Refining an antibody Fv against an HTH cro/C1-type protein

The target is an HTH cro/C1-type domain-containing protein, a member of a helix-turn-helix family known for DNA binding. The site is a largely helical surface, with hydrophobic side chains among basic ones and a short loop alongside. All structures and binding outcomes here are computed predictions, with no measured affinities behind them.

Target sequence, which may be one domain of the protein: MRNKLIDKAIGMVGSQQKLAEICNVKQPSVWAWLHGKKKPSATSAKRIELATNGAIQANKLRPDLHEIFGEV

Starting Fv: VH: EVQLVESGGGLVQPGGSLRLSCAASGFTISNEQIHWVRQAPGKGLEWVAYIFPKWGIISYADSVKGRFTISADTSKNTAYLQMNSLRAEDTAVYYCARLWTGNYRRYSRAYWGQGTLVTVSS VL: DIQMTQSPSSLSASVGDRVTITCRASQSTNLPPAWYQQKPGKAPKLLIYSDSNLQSGVPSRFSGSRSGTDFTLTISSLQPEDFATYYCQQSYFFIVTFGQGTKVEIK

The predicted pose of the binder on its target:
């Protein structure tokens, strides 16, 4: 199942490789996120949020981590 | 009230080192982006680096990469800028700051310290 | 990398004048710009964030706007306390960039 938020992030930064560089991971990790094989780490989710100036929110990438990313 | 207080500036020879401190009060630095911005005499603002301590995220301007290291000690609520291999063009007032960087829902206010002068001269 | 080209570098104006300062980003971003005011010997202070939002305590004569990669700060009626240097700020992929500044002086 394709992850729409990761797909949007890839489009915003230009490529899967660029998103991997932004997240300080290898490109296969981004591919795995895109195809729903793995979830981005808490740190990767935050880096995506910061790099996209909040257009892709960490709490939307990882709704299961609401204790970390929950809004107060 | 939010305060940022820089210290550690002074006169140093080219090739020397200095460590700047940014002591924060009125907020906890762990969940904040803490920036260093410098201003050479009579010149404009130049961003240097930031740290986001909770996330371990660090970024540097190209002009200082490899020479400067930003860090934080959250138990002391203090950020640091270690400046090595100093050059004459590093002469500036160094500010620590919380800047507006687009994550506005949580950080709508910017705060600047008073600055500390670093002079790199023979 | 983002280059921020601010113009003019200086201007002379009289109290009551309408003043316009422009900042151009070298490429499009989704990051809202910010504007800072700095008086001699003082740290900068935030005027405008997220394109057109005024920081608390900033007079309504200050306004900001955006058209594409062009960002504009306007002072509708210049006051004596507005003689200062103004900087635009942009962020892009963890890098922060300031414009080179615009000094507003008494004519």
């Amino acid at each position: 199942m394709r992850n729409k938020l990761i797909d949007k992030a890839i489009g915003m930064v230009g490529s899967q490789q660029k998103l991997a560089e932004i997240c300080n991971v290898k490109q296969p990790s981004v591919w795995a996120w895109l195809h729903g094989k793995k979830k981005p780490s808490a740190t990767s989710a935050k880096r995506i949020e910061l790099a996209t100036n909040g257009a892709i929110q960490a709490n939307k990438l990882r709704p299961d981590l609401h204790e970390i990313f929950g809004e107060v | 009230e939010v305060q940022l207080v820089e210290s550690g500036g002074g006169l140093v020879q080219p090739g020397g080192s200095l460590r700047l401190s940014c002591a924060a009060s009125g907020f906890t630095i762990s969940n904040e982006q803490i920036h260093w911005v410098r201003q050479a005499p009579g010149k404009g603002l130049e961003w240097v680096a930031y740290i986001f301590p909770k996330w371990g995220i660090i970024s540097y301007a190209d002009s200082v990469k490899g020479r400067f290291t930003i860090s934080a000690d959250t138990s002391k609520n203090t950020a640091y800028l270690q400046m090595n291999s100093l050059r004459a063009e590093d002469t500036a007032v160094y500010y620590c700051a919380r800047l507006w960087t687009g994550n506005y829902r949580r950080y709508s206010r910017a705060y600047w310290g008073q600055g500390t002068l670093v002079t790199v001269s023979s | 990398d983002i280059q921020m080209t601010q113009s003019p570098s200086s201007l002379s104006a009289s109290v009551g004048d309408r003043v316009t300062i422009t900042c151009r980003a070298s490429q499009s971003t989704n990051l809202p710009p910010a504007w800072y005011q700095q008086k001699p010997g003082k740290a900068p202070k935030l005027l405008i964030y997220s394109d057109s939002n005024l920081q608390s305590g900033v007079p309504s004569r200050f306004s900001g706007s955006r058209s594409g990669t062009d960002f504009t700060l306007t002072i509708s009626s210049l006051q004596p306390e507005d003689f200062a240097t103004y900087y635009c700020q942009q962020s892009y992929f963890f890098i922060v960039t300031f414009g080179q500044g615009t000094k507003v002086e008494i004519k």

Numbering runs sequentially along each chain rather than following an antibody scheme. In the starting model, heavy-chain W55 lies against target A42, T43, K46, I68 and F69. Its CDR-H2 neighbors F52 and I57 meet target K46 and L50, and R47, respectively. Light-chain L31 in CDR-L1 touches target N53. In CDR-L3, F93 covers target V13, K18 and I22, while F94 rests on I22, R47, L50 and A51. This design is the first lead, and each round modifies the current lead and is compared with it.

Round 1 tries heavy-chain W55R, which is disfavored by the calculation. The variant has no reliable pose, so its contacts cannot be read. The tryptophan offers a broad ring to target A42, I68 and F69, and arginine probably suits that greasy patch poorly, especially with a positive charge already there on K46. W55 stays.

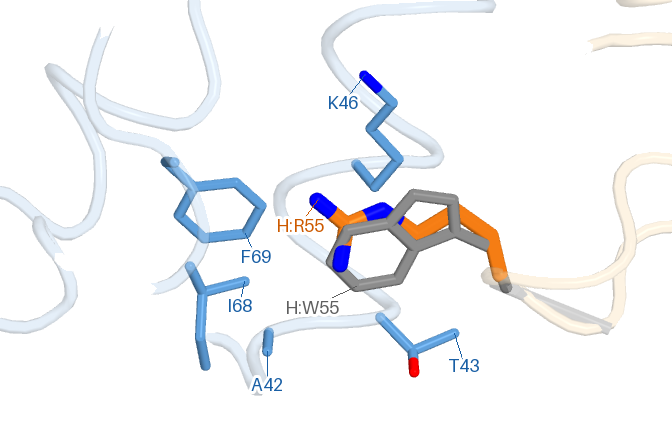
Heavy-chain W55R laid onto the earlier pose near target A42, T43, K46, I68 and F69, with the old side chain gray, the new one orange and target residues blue. These views use one predicted model apiece and draw its polar contacts as dashes; a bond that most other predictions lack is treated as absent in the text.

Round 2 makes light-chain L31H, and predicted affinity is lower. Leucine sits against target N53, whereas the histidine variant cannot be placed with confidence. A rigid, polar ring may fit this spot less well than an aliphatic side chain, even though the partner is polar. The lead keeps L31.

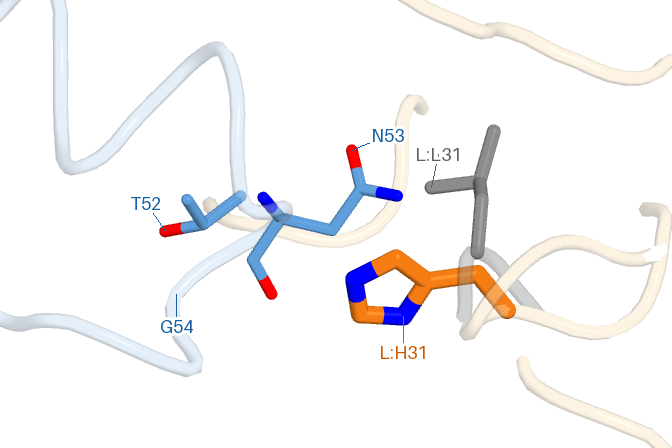
Light-chain L31H laid onto the earlier pose beside target T52, N53 and G54.

In round 3, heavy-chain Q33Y gives a poorer predicted binder. The CDR-H1 glutamine only grazes target L50. A tyrosine could in principle cover more of that leucine, but no dependable pose emerges, perhaps because there is too little room for the ring. Q33 is retained.

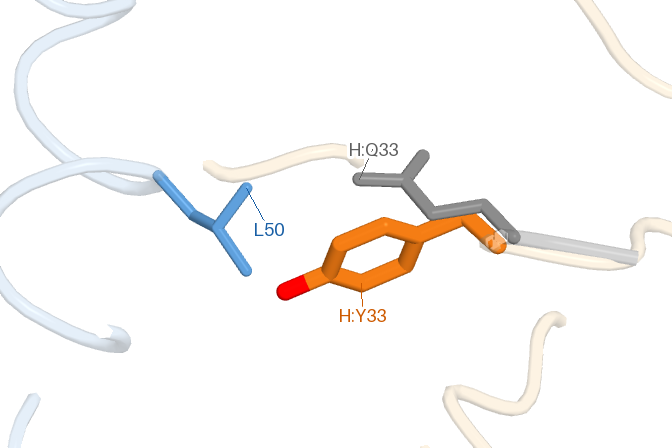
Heavy-chain Q33Y laid onto the earlier pose next to target L50.

Round 4 introduces heavy-chain G56R, and the predicted effect is positive. Neither residue makes a lasting target contact from this CDR-H2 position. Elsewhere, heavy-chain N103 gains a backbone hydrogen bond to target N53, and light-chain F94 loses touch with A51. Replacing a flexible glycine might settle the loop carrying W55, but the contacts do not establish a cause. This variant becomes the current lead.

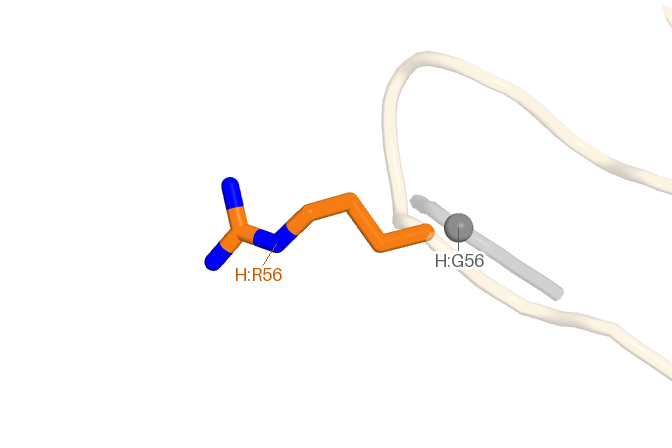
Heavy-chain G56R, with no target residue close enough to be drawn.

With light-chain F93L in round 5, predicted affinity is about the same. The smaller leucine keeps target V13 and I22, gives up K18, and forms a backbone-to-backbone hydrogen bond with A51, which the phenylalanine simply rested against. The pose shifts, bringing light-chain L31 against target M12 and T52 and letting light-chain Y92 hydrogen bond to the M12 backbone. The bond from heavy-chain N103 to target N53 disappears. Gains and losses seem to cancel, and the lead is unchanged.

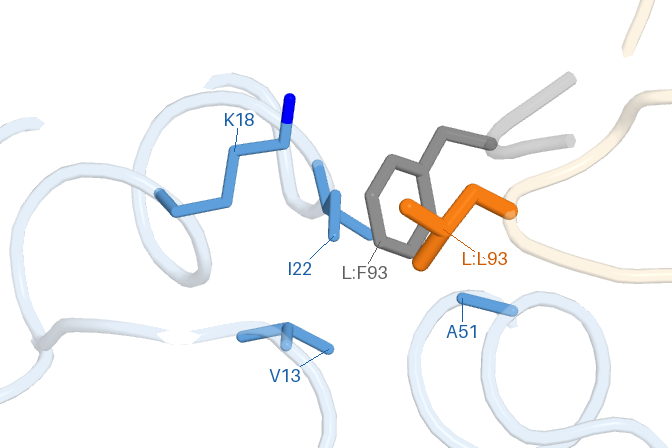
Light-chain F93L with target V13, K18, I22 and A51.

Round 6 tests heavy-chain N103V in CDR-H3, and the predicted effect is neutral. The backbone hydrogen bond to target N53 gives way to valine packing against E49, presumably along its carbon atoms. The pose moves here too: heavy-chain W55 meets target T43, light-chain S91 hydrogen bonds to N53, and light-chain F93 pairs its backbone with that of A51. This looks like an even trade, and it is not adopted.

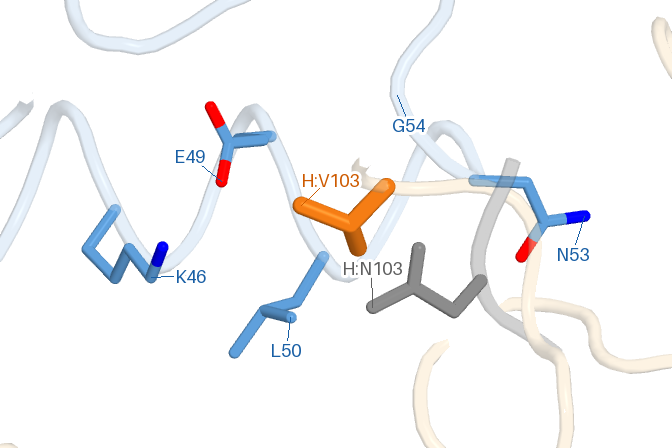
Heavy-chain N103V with target K46, E49, L50, N53 and G54.

Round 7 combines heavy-chain F52Y with light-chain N30H, and the calculation shows no real preference. Tyrosine covers target K46 and L50 just as phenylalanine does, with no hydrogen bond seen for its hydroxyl. Histidine settles against target M12, where asparagine only brushed M12 and N53, and heavy-chain W55 picks up T43. The pair appears tolerated, but neither substitution is kept.

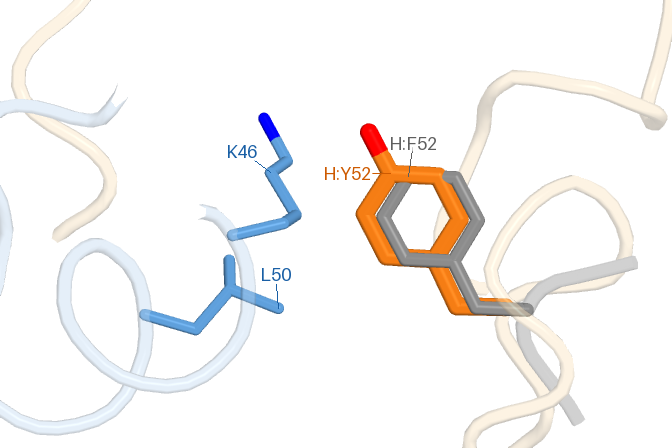
Heavy-chain F52Y with target K46 and L50.

Heavy-chain W55F, in round 8, is expected to leave affinity much as it is. Phenylalanine holds on to target K46, I68 and F69, loses A42 and adds a backbone hydrogen bond to T43. Heavy-chain I57 also reaches target K46, and light-chain N30 bonds to the A51 backbone. Set beside the arginine result, this suggests that the patch needs a hydrophobic ring more than it needs tryptophan specifically. The lead retains W55.

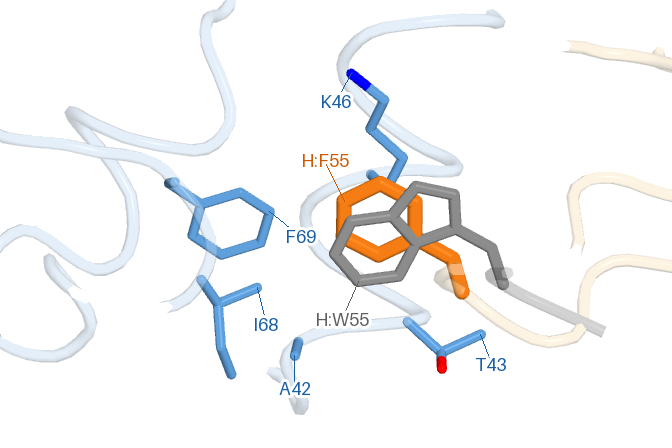
Heavy-chain W55F with target A42, T43, K46, I68 and F69.

Round 9 pairs heavy-chain N103V with light-chain F93L, and the combination is favored by the calculation. In a shifted pose, V103 trades the backbone bond to target N53 for packing on both E49 and L50. L93 drops target K18 and I22, keeps V13 and A51, and bonds backbone to backbone with A51. Light-chain S91 makes a backbone hydrogen bond to target N53, light-chain F94 regains A51, and heavy-chain W55 touches T43. Each substitution was neutral alone on this same lead, so the benefit seems to need both, perhaps because they support a similar repositioning. Both are carried forward.

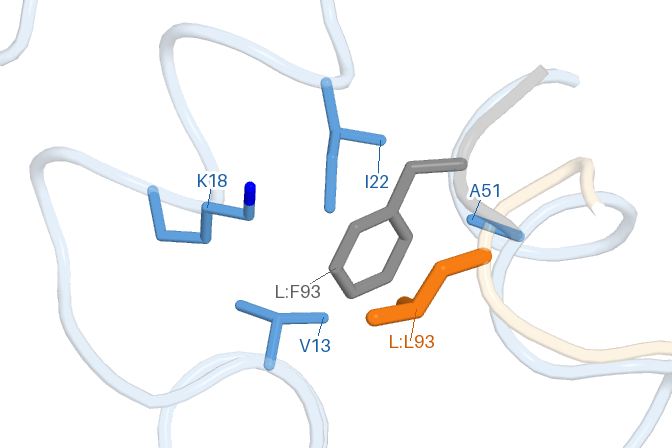
Light-chain F93L in the double variant, with target V13, K18, I22 and A51.

Round 10 makes light-chain L93Y, and predicted affinity is much lower. Tyrosine hydrogen bonds to the backbone of target M12 and V13 and lies against V13 and I22, but the packing and backbone pairing with A51 are gone. Since phenylalanine was accommodated here earlier, the ring alone is an unlikely culprit. The hydroxyl may demand a placement that pulls the loop off A51. L93 remains.

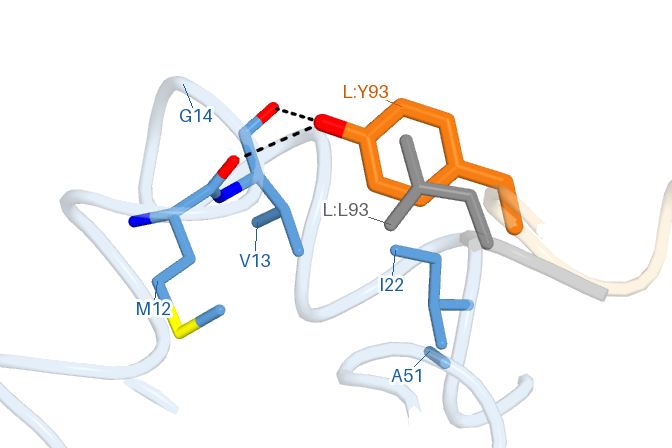
Light-chain L93Y with target M12, V13, G14, I22 and A51.

For heavy-chain I57V in round 11, the predicted effect is negligible. Valine preserves the contact with target R47 and also touches L50. Either branched hydrophobic residue apparently serves, and the lead keeps isoleucine.

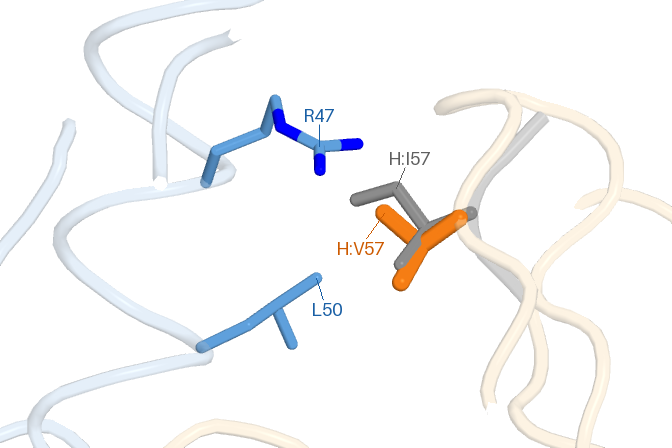
Heavy-chain I57V with target R47 and L50.

Round 12 brings light-chain T29I and Y92F together, giving a far better predicted binder. Position 29 in CDR-L1 has no persistent target contact before or after. At position 92, removing the hydroxyl ends a hydrogen bond to the target M12 backbone, while the ring stays on M12 and extends to T52. Heavy-chain I57 gains target L50, and light-chain L93 stops packing against A51. A nonpolar ring may sit better here, or isoleucine may stabilize CDR-L1, but neither is tested alone, so the credit cannot be divided. Both enter the current lead.

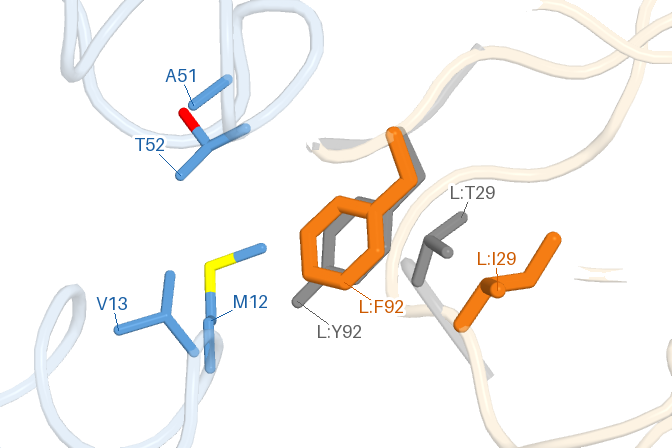
Light-chain Y92F and T29I with target M12, V13, A51 and T52.

Round 13 tries heavy-chain S108D, with essentially no change in predicted affinity. Neither serine nor aspartate engages the target from this part of CDR-H3, so the added charge probably has no partner on it. S108 stays.

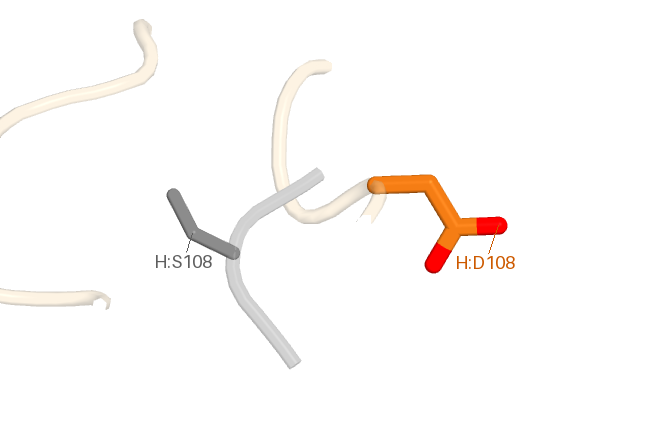
Heavy-chain S108D, with the old binder laid onto the new pose and no target residue near enough to be drawn.

In round 14, heavy-chain T101S is expected to enhance affinity. Both side chains make only glancing contact with target N53, so the contacts do not explain the gain. Losing a methyl group may give CDR-H3 more freedom beside the target loop. The serine joins the current lead.

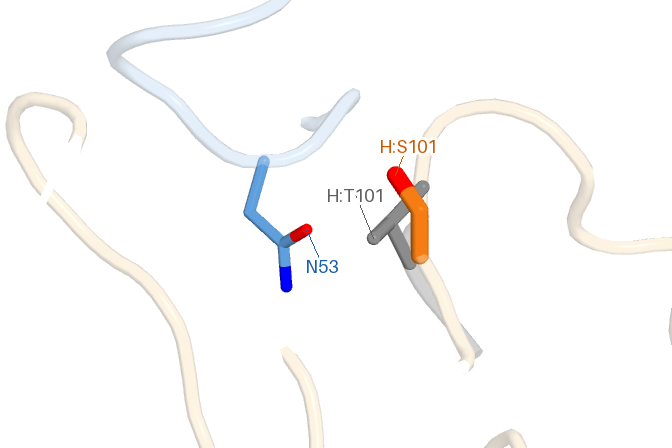
Heavy-chain T101S beside target N53.

Round 15 combines heavy-chain Y107Q with light-chain L93F, and the predicted effect is negative. Position 107 stays clear of the target in both forms. F93 keeps target V13 and the backbone bond with A51 while adding K18 and I22. Heavy-chain S101 also hydrogen bonds to target N53, and heavy-chain V103 touches L50. The extra contacts do not account for a decline. Phenylalanine may undo the pairing of round 9, or Y107 may support its own loop, and this round cannot distinguish them. Neither substitution is kept.

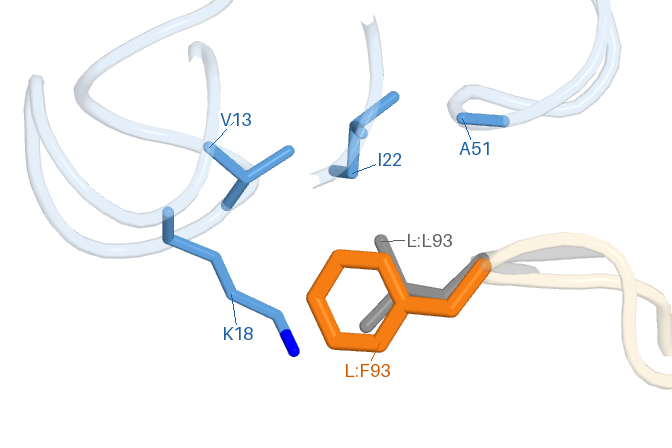
Light-chain L93F with target V13, K18, I22 and A51.

The best design overall is the lead from round 14, carrying heavy-chain G56R, T101S and N103V and light-chain T29I, Y92F and F93L. It has a confidently modelled interface and is a far better predicted binder than the starting Fv.

Final Fv: VH: EVQLVESGGGLVQPGGSLRLSCAASGFTISNEQIHWVRQAPGKGLEWVAYIFPKWRIISYADSVKGRFTISADTSKNTAYLQMNSLRAEDTAVYYCARLWSGVYRRYSRAYWGQGTLVTVSS VL: DIQMTQSPSSLSASVGDRVTITCRASQSINLPPAWYQQKPGKAPKLLIYSDSNLQSGVPSRFSGSRSGTDFTLTISSLQPEDFATYYCQQSFLFIVTFGQGTKVEIK

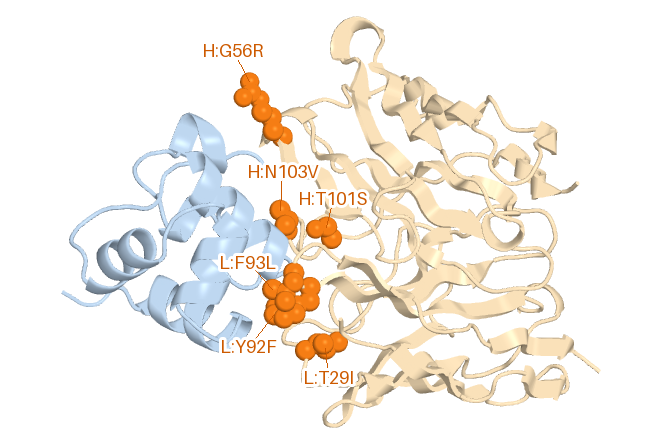
The final complex, with the target pale blue, the binder pale orange and side chains that differ from the start shown as orange spheres.

What the predictions favor against this target is mainly well-fitted hydrophobic side chains. On the heavy chain, that means tryptophan or phenylalanine at 55 for the target patch around K46, I68 and F69, an aromatic at 52 over K46 and L50, and isoleucine or valine at 57 against R47. On the light chain, the preferred set is F92 on target M12 and T52 (selected together with I29), L93 on V13, and the unvaried F94 across I22, R47, L50 and A51. L93 works in partnership with heavy-chain V103, which lies against target E49.

The modelled hydrogen bonds all involve backbone: light-chain L93 to target A51, heavy-chain G102 to N53, and heavy-chain R105 to G54. Light-chain L31 and S91 flank target N53, and the calculation also prefers heavy-chain R56 and S101, though they make little or no contact. It argues against arginine at heavy-chain 55, tyrosine at heavy-chain 33, histidine at light-chain 31 and especially tyrosine at light-chain 93, where new hydrogen bonds accompany a much poorer predicted binder.